Mutational analysis of a nanobody designed against an ArsR family regulator

The target is an ArsR family transcriptional regulator from the TACK group.

Target sequence: MLKLDEEKKRFIEAIGNPSRLKILLVLWKSDKELTVYKICQHTGLGRSAVARHVLMLVNAGLVSRRIYGEIPVYALNTDEPRVRGMVDFFVKTKI

Starting nanobody, numbered sequentially along the chain: QVQLVESGGGLVQAGGSLRLSCAASGSDLYVKPMGWYRQAPGKQREVVATSNRLGDADYADSVKGRFTISRDNDKNTVDLQMNNLKPEDTADYYCRARIYSSSSWGRDYWGQGTQVTVSS

All structures and outcomes below are computed predictions that no measurement has verified.

The mutant p.Leu54Gly + p.Asp58Ser + p.Ser101Met greatly underperforms the starting design in silico. In that design, the first incumbent, Leu54 of the binder's CDR2 loop rests against target Val26, Lys29, Ser30 and His42, and Asp58 forms a salt bridge with target Lys32. Ser101 in CDR3 has no stable contact. The mutant cannot be placed reliably, plausibly because it gives up both hydrophobic packing and a charge pair.

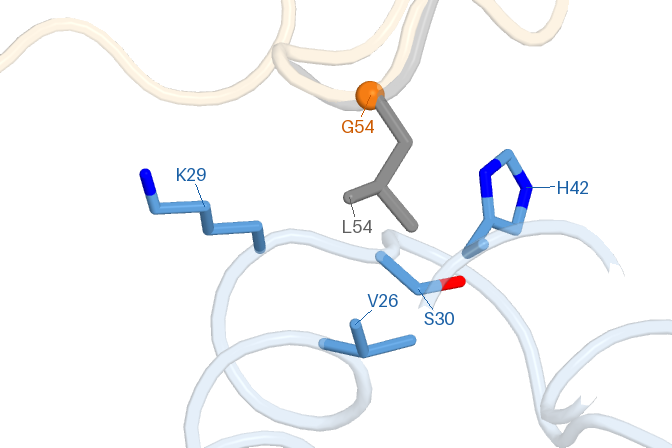
Overlaid on the incumbent's pose, p.Leu54Gly is shown with the old residue gray, the new one orange and target Val26, Lys29, Ser30 and His42 blue. Dashes in these pictures mark polar contacts in a single prediction; only those that persist from model to model count as bonds in the text.

The pair p.Asn52Arg + p.Leu54His is strongly disfavored by the calculation. Binder Asn52 hydrogen-bonds to target Asp31 in the incumbent, whereas the mutant has no dependable binding mode. Arginine may be too long here, and histidine may fit the leucine site poorly.

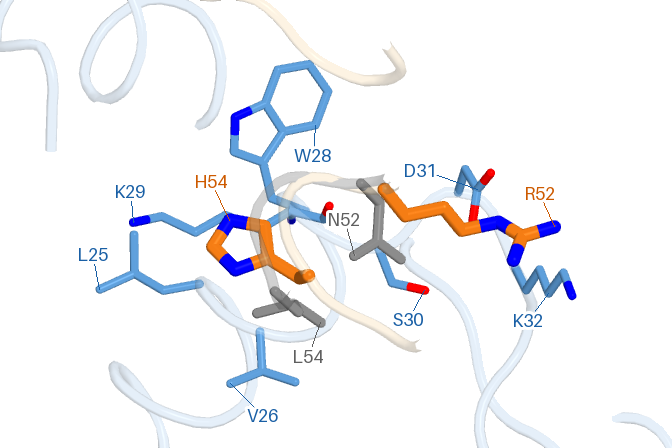
The mutations p.Asn52Arg + p.Leu54His are overlaid on the incumbent's pose near target Val26, Lys29 and Asp31.

With p.Arg53Glu + p.Leu54Trp + p.Tyr100Phe, computed binding goes down sharply. The incumbent's Arg53 lies against target Lys29, and its Tyr100 against target Trp28 and Val91. Glutamate should complement that lysine and phenylalanine keeps a ring, so the bulky tryptophan is the likeliest cause, although no trustworthy structure emerges to check this.

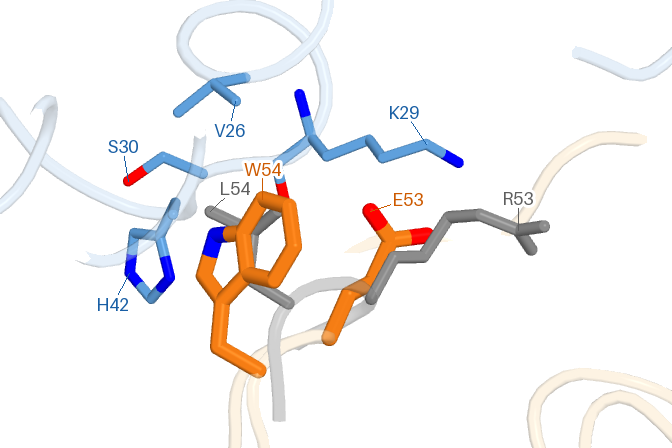
The mutations p.Arg53Glu + p.Leu54Trp appear with target Val26, Lys29, Ser30 and His42.

The single mutation p.Tyr100His comes out about level with the incumbent in the prediction and is not retained. The smaller CDR3 ring keeps target Trp28 but loses Val91, while binder Trp105 gains target Thr78. Tyrosine itself thus seems dispensable here.

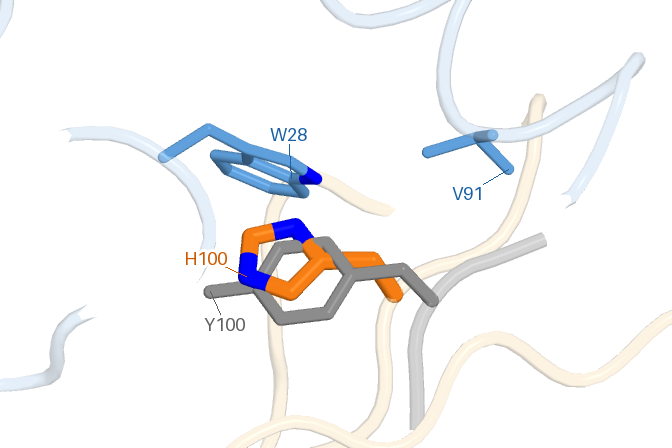
The mutation p.Tyr100His is shown beside target Trp28 and Val91.

The combination p.Asn52Asp + p.Tyr100Trp is expected to enhance affinity and becomes the incumbent. Binder position 52 trades its hydrogen bond for packing against target Ser30 and Asp31, and Trp100 covers target Trp28 and Val91 as tyrosine did. A backbone hydrogen bond also appears between binder Arg53 and target Lys29. Either a better-seated CDR2 or the larger ring could explain the gain.

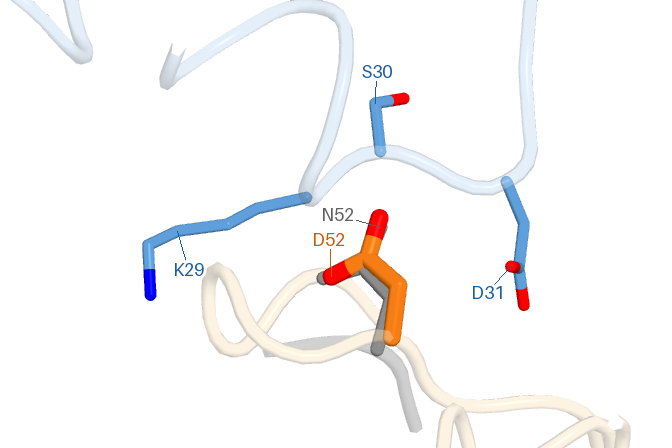
The mutation p.Asn52Asp is drawn with target Lys29, Ser30 and Asp31.

Against this new incumbent, p.Asp52Thr + p.Asp56Tyr comes out far behind in the prediction. Binder Asp56 had formed a salt bridge with target Lys38 and a hydrogen bond with His42. No convincing complex results, perhaps because tyrosine lacks the charge or branched threonine sits badly against target Ser30 and Asp31.

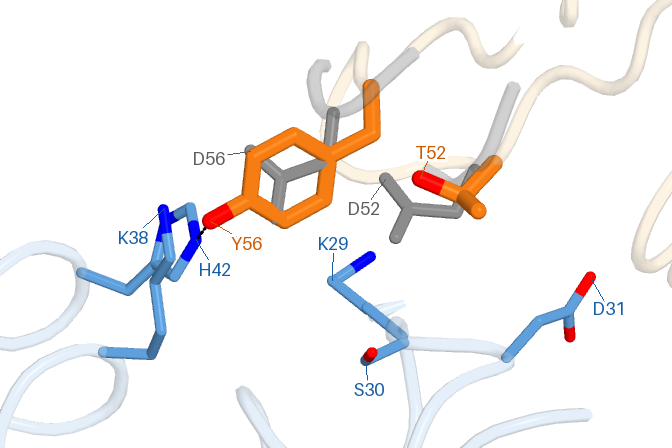
Target Ser30, Asp31, Lys38 and His42 are shown around p.Asp52Thr + p.Asp56Tyr.

The mutant p.Asp28Gly + p.Leu54Tyr + p.Asp56Glu is expected to reduce affinity greatly, and its placement is uncertain. Binder Asp28 in CDR1 only grazes target Lys94, which points toward the CDR2 mutations. Tyrosine may crowd the leucine site, and glutamate may carry its charge too far to suit target Lys38 and His42.

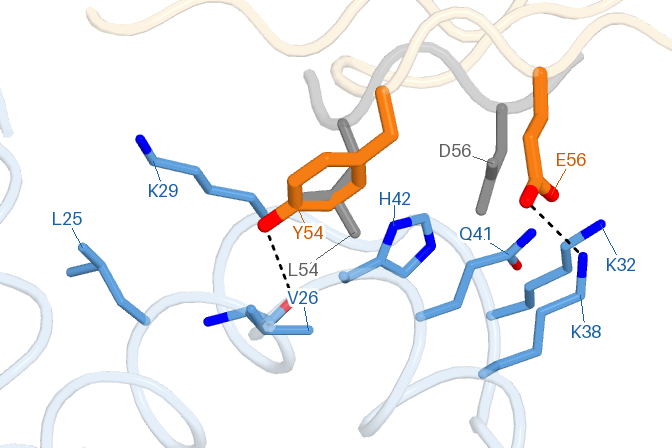
The mutations p.Leu54Tyr + p.Asp56Glu appear with target Val26, Lys29, Lys38 and His42.

The calculation heavily disfavors p.Leu29Met + p.Asp52Phe + p.Asp56Ser. Binder Met29 loses a marginal contact with target Lys94, Phe52 meets target Asp31 and Lys32 while leaving Ser30, and Ser56 holds neither target Lys38 nor His42. The nanobody shifts, breaking the hydrogen bonds from its Tyr30 to target Trp28 and from its Arg53 to target Lys29, and pulling Leu54 off target Val26.

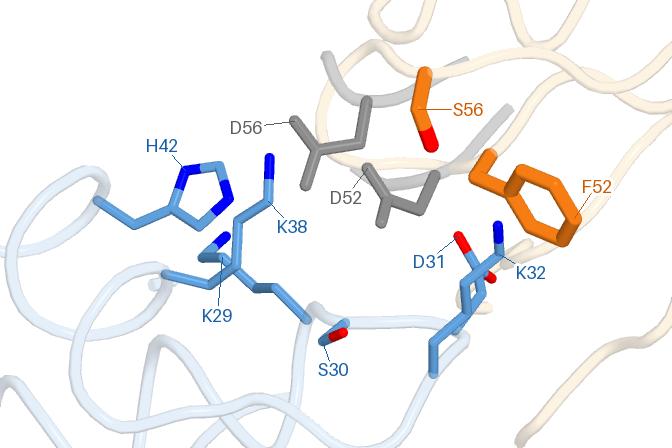
The mutations p.Asp52Phe + p.Asp56Ser are drawn with target Asp31, Lys32, Lys38 and His42.

The single mutation p.Arg53Leu outperforms the incumbent in silico and is carried forward. Arginine had put a positive charge beside target Lys29. Leucine preserves the packing and the backbone hydrogen bond there, so relief of repulsion is the probable benefit. Binder Asp52 also gains a hydrogen bond to the target Asp31 backbone, and Trp105 moves from target Val87 to Val91.

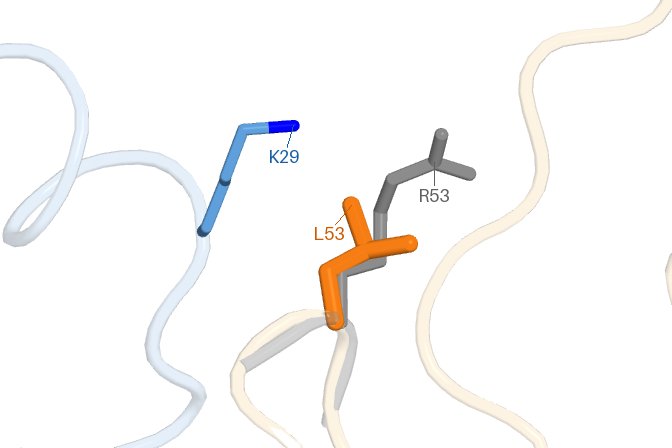
The mutation p.Arg53Leu is shown next to target Lys29.

For p.Tyr30Met + p.Leu54Asn + p.Asp56His, computed binding goes down steeply. Binder Met30 still touches target Trp28 and Val91 but lacks tyrosine's hydrogen bond to Trp28 and its contact with Lys94. Asn54 hydrogen-bonds to the target Val26 backbone yet packs less extensively. His56 gives up target Lys38 and His42 and merely brushes Lys32. The new polar bond apparently cannot repay these losses.

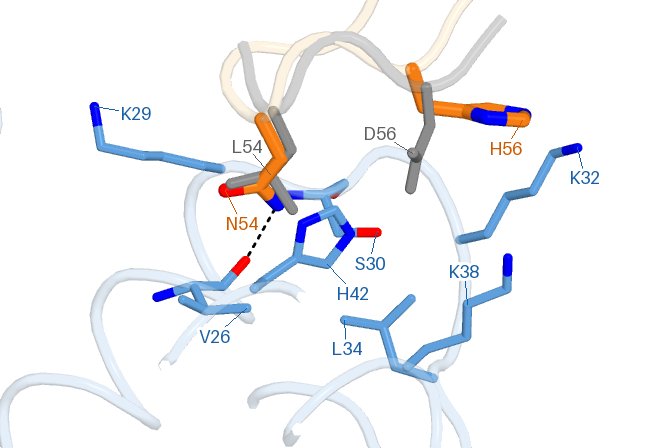
Target Val26, Lys32, Lys38 and His42 are drawn around p.Leu54Asn + p.Asp56His.

The mutant p.Asp52Glu + p.Leu54Glu + p.Asp58Thr underperforms by a wide margin in silico and finds no well-defined orientation. Possible causes are a charge in the leucine site, loss of the salt bridge to target Lys32, and a longer acid beside negatively charged target Asp31.

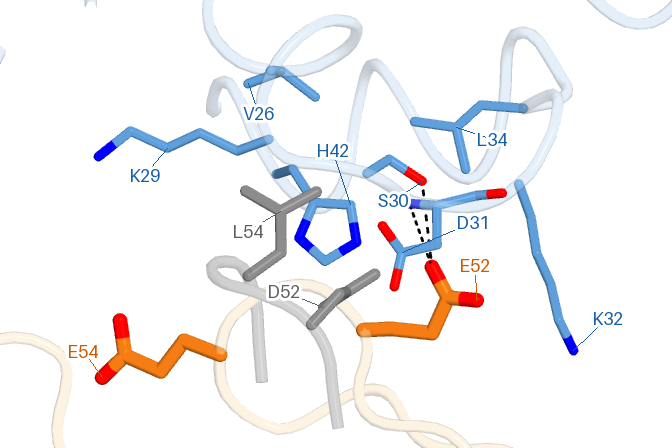
The mutations p.Asp52Glu + p.Leu54Glu appear with target Val26, Asp31, Lys32 and His42.

The set p.Lys32Glu + p.Asp52Phe + p.Leu54Phe falls far behind in the prediction. The binder's own Lys32, in CDR1, normally lies against target Trp28 and hydrogen-bonds to its backbone. Charge reversal could undo this, and the new rings could overcrowd CDR2, but the modelled complex is too uncertain to tell.

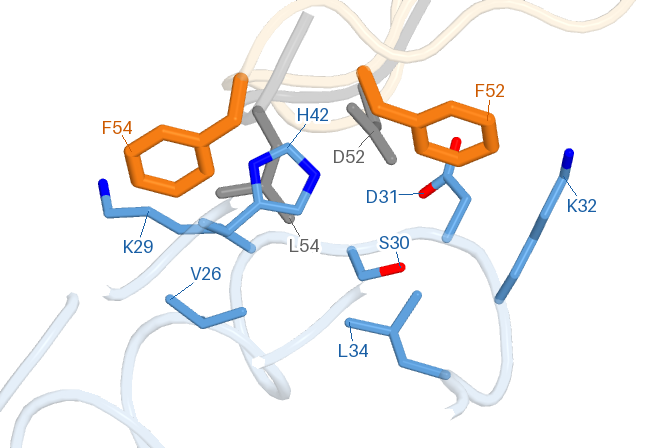
The mutations p.Asp52Phe + p.Leu54Phe are overlaid on the incumbent's pose beside target Val26, Asp31 and His42.

With p.Lys32Gln + p.Leu54Thr + p.Trp100Ile, a large reduction in affinity is expected. Binder Gln32 scarcely reaches target Trp28, Thr54 hydrogen-bonds to target His42 but leaves Val26, and Ile100 loses target Val91. The nanobody repositions, gaining contacts at target Ser30 and Asp31 while its Tyr30 detaches from Trp28. The smaller side chains seem unable to hold the hydrophobic surfaces.

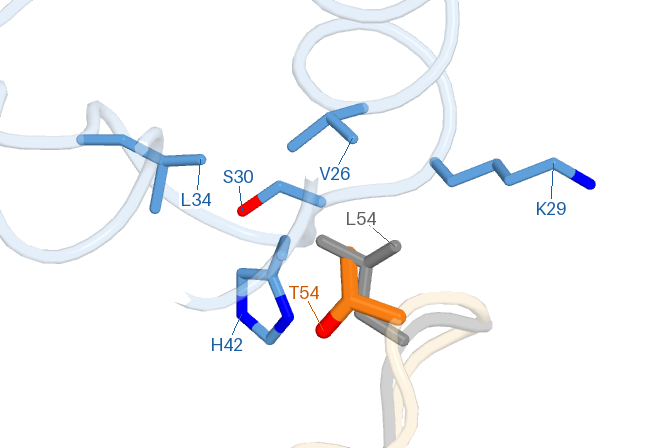
The mutation p.Leu54Thr is shown with target Val26, Lys29, Ser30 and His42.

The mutant p.Pro33Ile + p.Ile99Val + p.Trp100Phe comes out ahead in the prediction and replaces the incumbent. Binder Ile33 touches target Asp31 as proline did, position 99 still has no lasting contact, and Phe100 keeps target Trp28 and Val91. Binder Trp105 moves from target Val91 to Arg84 and Val87, and Asp52 no longer holds its charge close to target Asp31. That relief may help, but no single mutation can be credited.

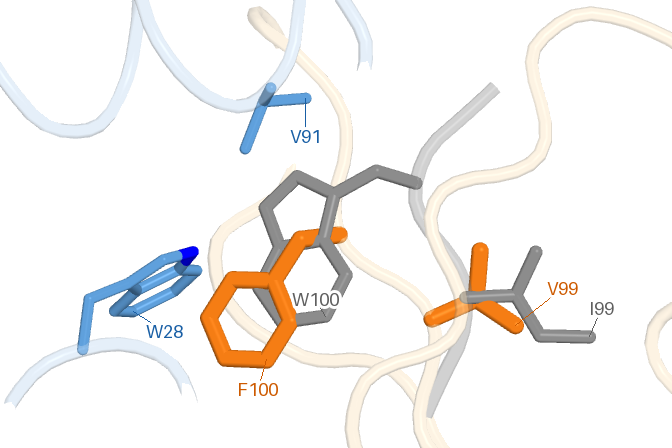
The mutations p.Ile99Val + p.Trp100Phe are drawn with target Trp28 and Val91.

The combination p.Leu29His + p.Ile33Leu + p.Asp52Glu is strongly disfavored by the calculation. Binder position 29 loses a backbone hydrogen bond with target Lys94, while Leu33 stays on target Asp31. Glu52 reaches target Lys32 for a salt bridge, but brings its charge near Asp31 and loses the bond to that residue's backbone. Binder Leu53 also loses its backbone bond to target Lys29, suggesting an unseated CDR2.

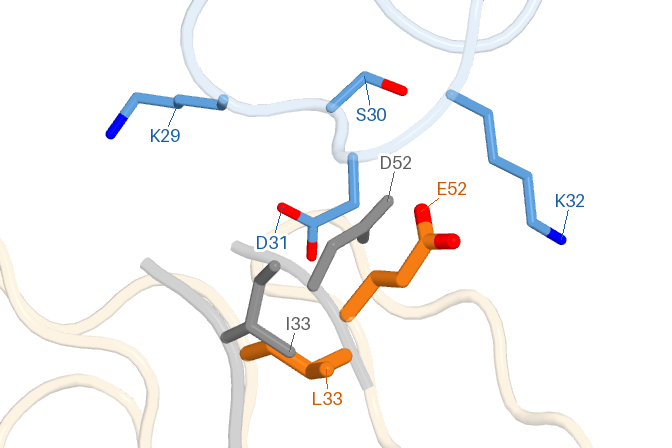
Target Lys29, Ser30, Asp31 and Lys32 are shown around p.Ile33Leu + p.Asp52Glu.

On its own, p.Lys32Gln sends computed binding far down. Glutamine keeps lysine's interactions with target Trp28 and adds contact with Asp31, so its own contacts do not explain the drop. The effect may be indirect: binder Asp52 turns from target Asp31 to target Lys32, binder Arg98 pairs with Asp31, and binder Tyr30 leaves target Lys94.

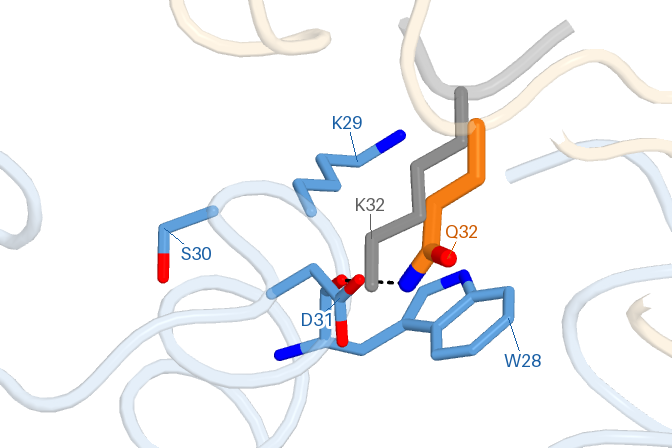
The binder mutation p.Lys32Gln appears with target Trp28, Lys29, Ser30 and Asp31.

The mutation p.Trp105Gln leaves predicted affinity essentially unchanged and is not adopted. The CDR3 tryptophan lies against target Arg84 and Val87, whereas glutamine makes no persistent contact, so this packing appears to contribute little.

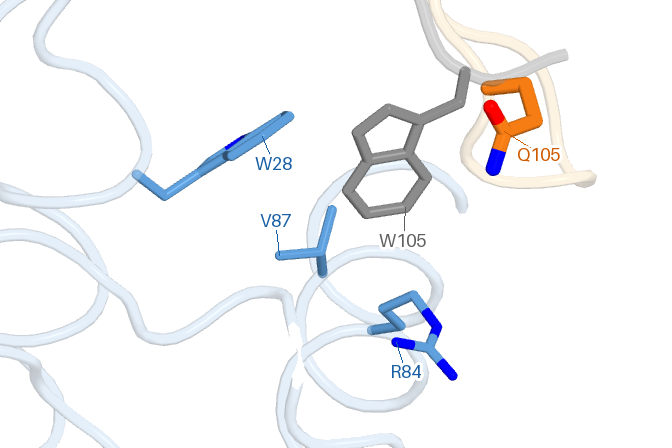
The mutation p.Trp105Gln is shown with target Trp28, Arg84 and Val87.

The best design overall is p.Pro33Ile + p.Asn52Asp + p.Arg53Leu + p.Ile99Val + p.Tyr100Phe, which far outperforms the starting nanobody in silico and has a confidently predicted interface.

Final sequence: QVQLVESGGGLVQAGGSLRLSCAASGSDLYVKIMGWYRQAPGKQREVVATSDLLGDADYADSVKGRFTISRDNDKNTVDLQMNNLKPEDTADYYCRARVFSSSSWGRDYWGQGTQVTVSS

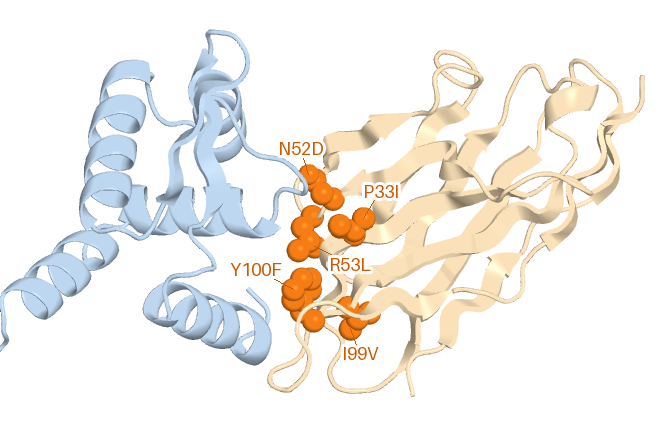
The final complex is shown with the target pale blue, the binder pale orange and side chains that differ from the start as orange spheres.

The predictions favor a binder that grips the target from Val26 to Lys32, with support from Lys38, His42, Val91 and Lys94. In CDR2, they favor a short Asp52 at the target Asp31 backbone, uncharged Leu53 beside target Lys29, and Leu54 among target Val26, Lys29, Ser30 and His42. Binder Asp56 and Asp58 supply acids for target Lys38 and Lys32. Around target Trp28, they favor binder Tyr30, Lys32 and an aromatic ring at position 100, where several ring types are tolerated. Binder Ile33 adds packing against target Asp31, while Trp105 appears dispensable.

The calculations argue against a positive charge at binder position 53 and against exchanging binder Lys32 for glutamine, each on the evidence of a single mutation. They also disfavor every mutant that replaces Leu54, Asp56 or Asp58, or puts a longer, bulkier or branched side chain at position 52, although those mutations always came with others and their individual costs remain inferred.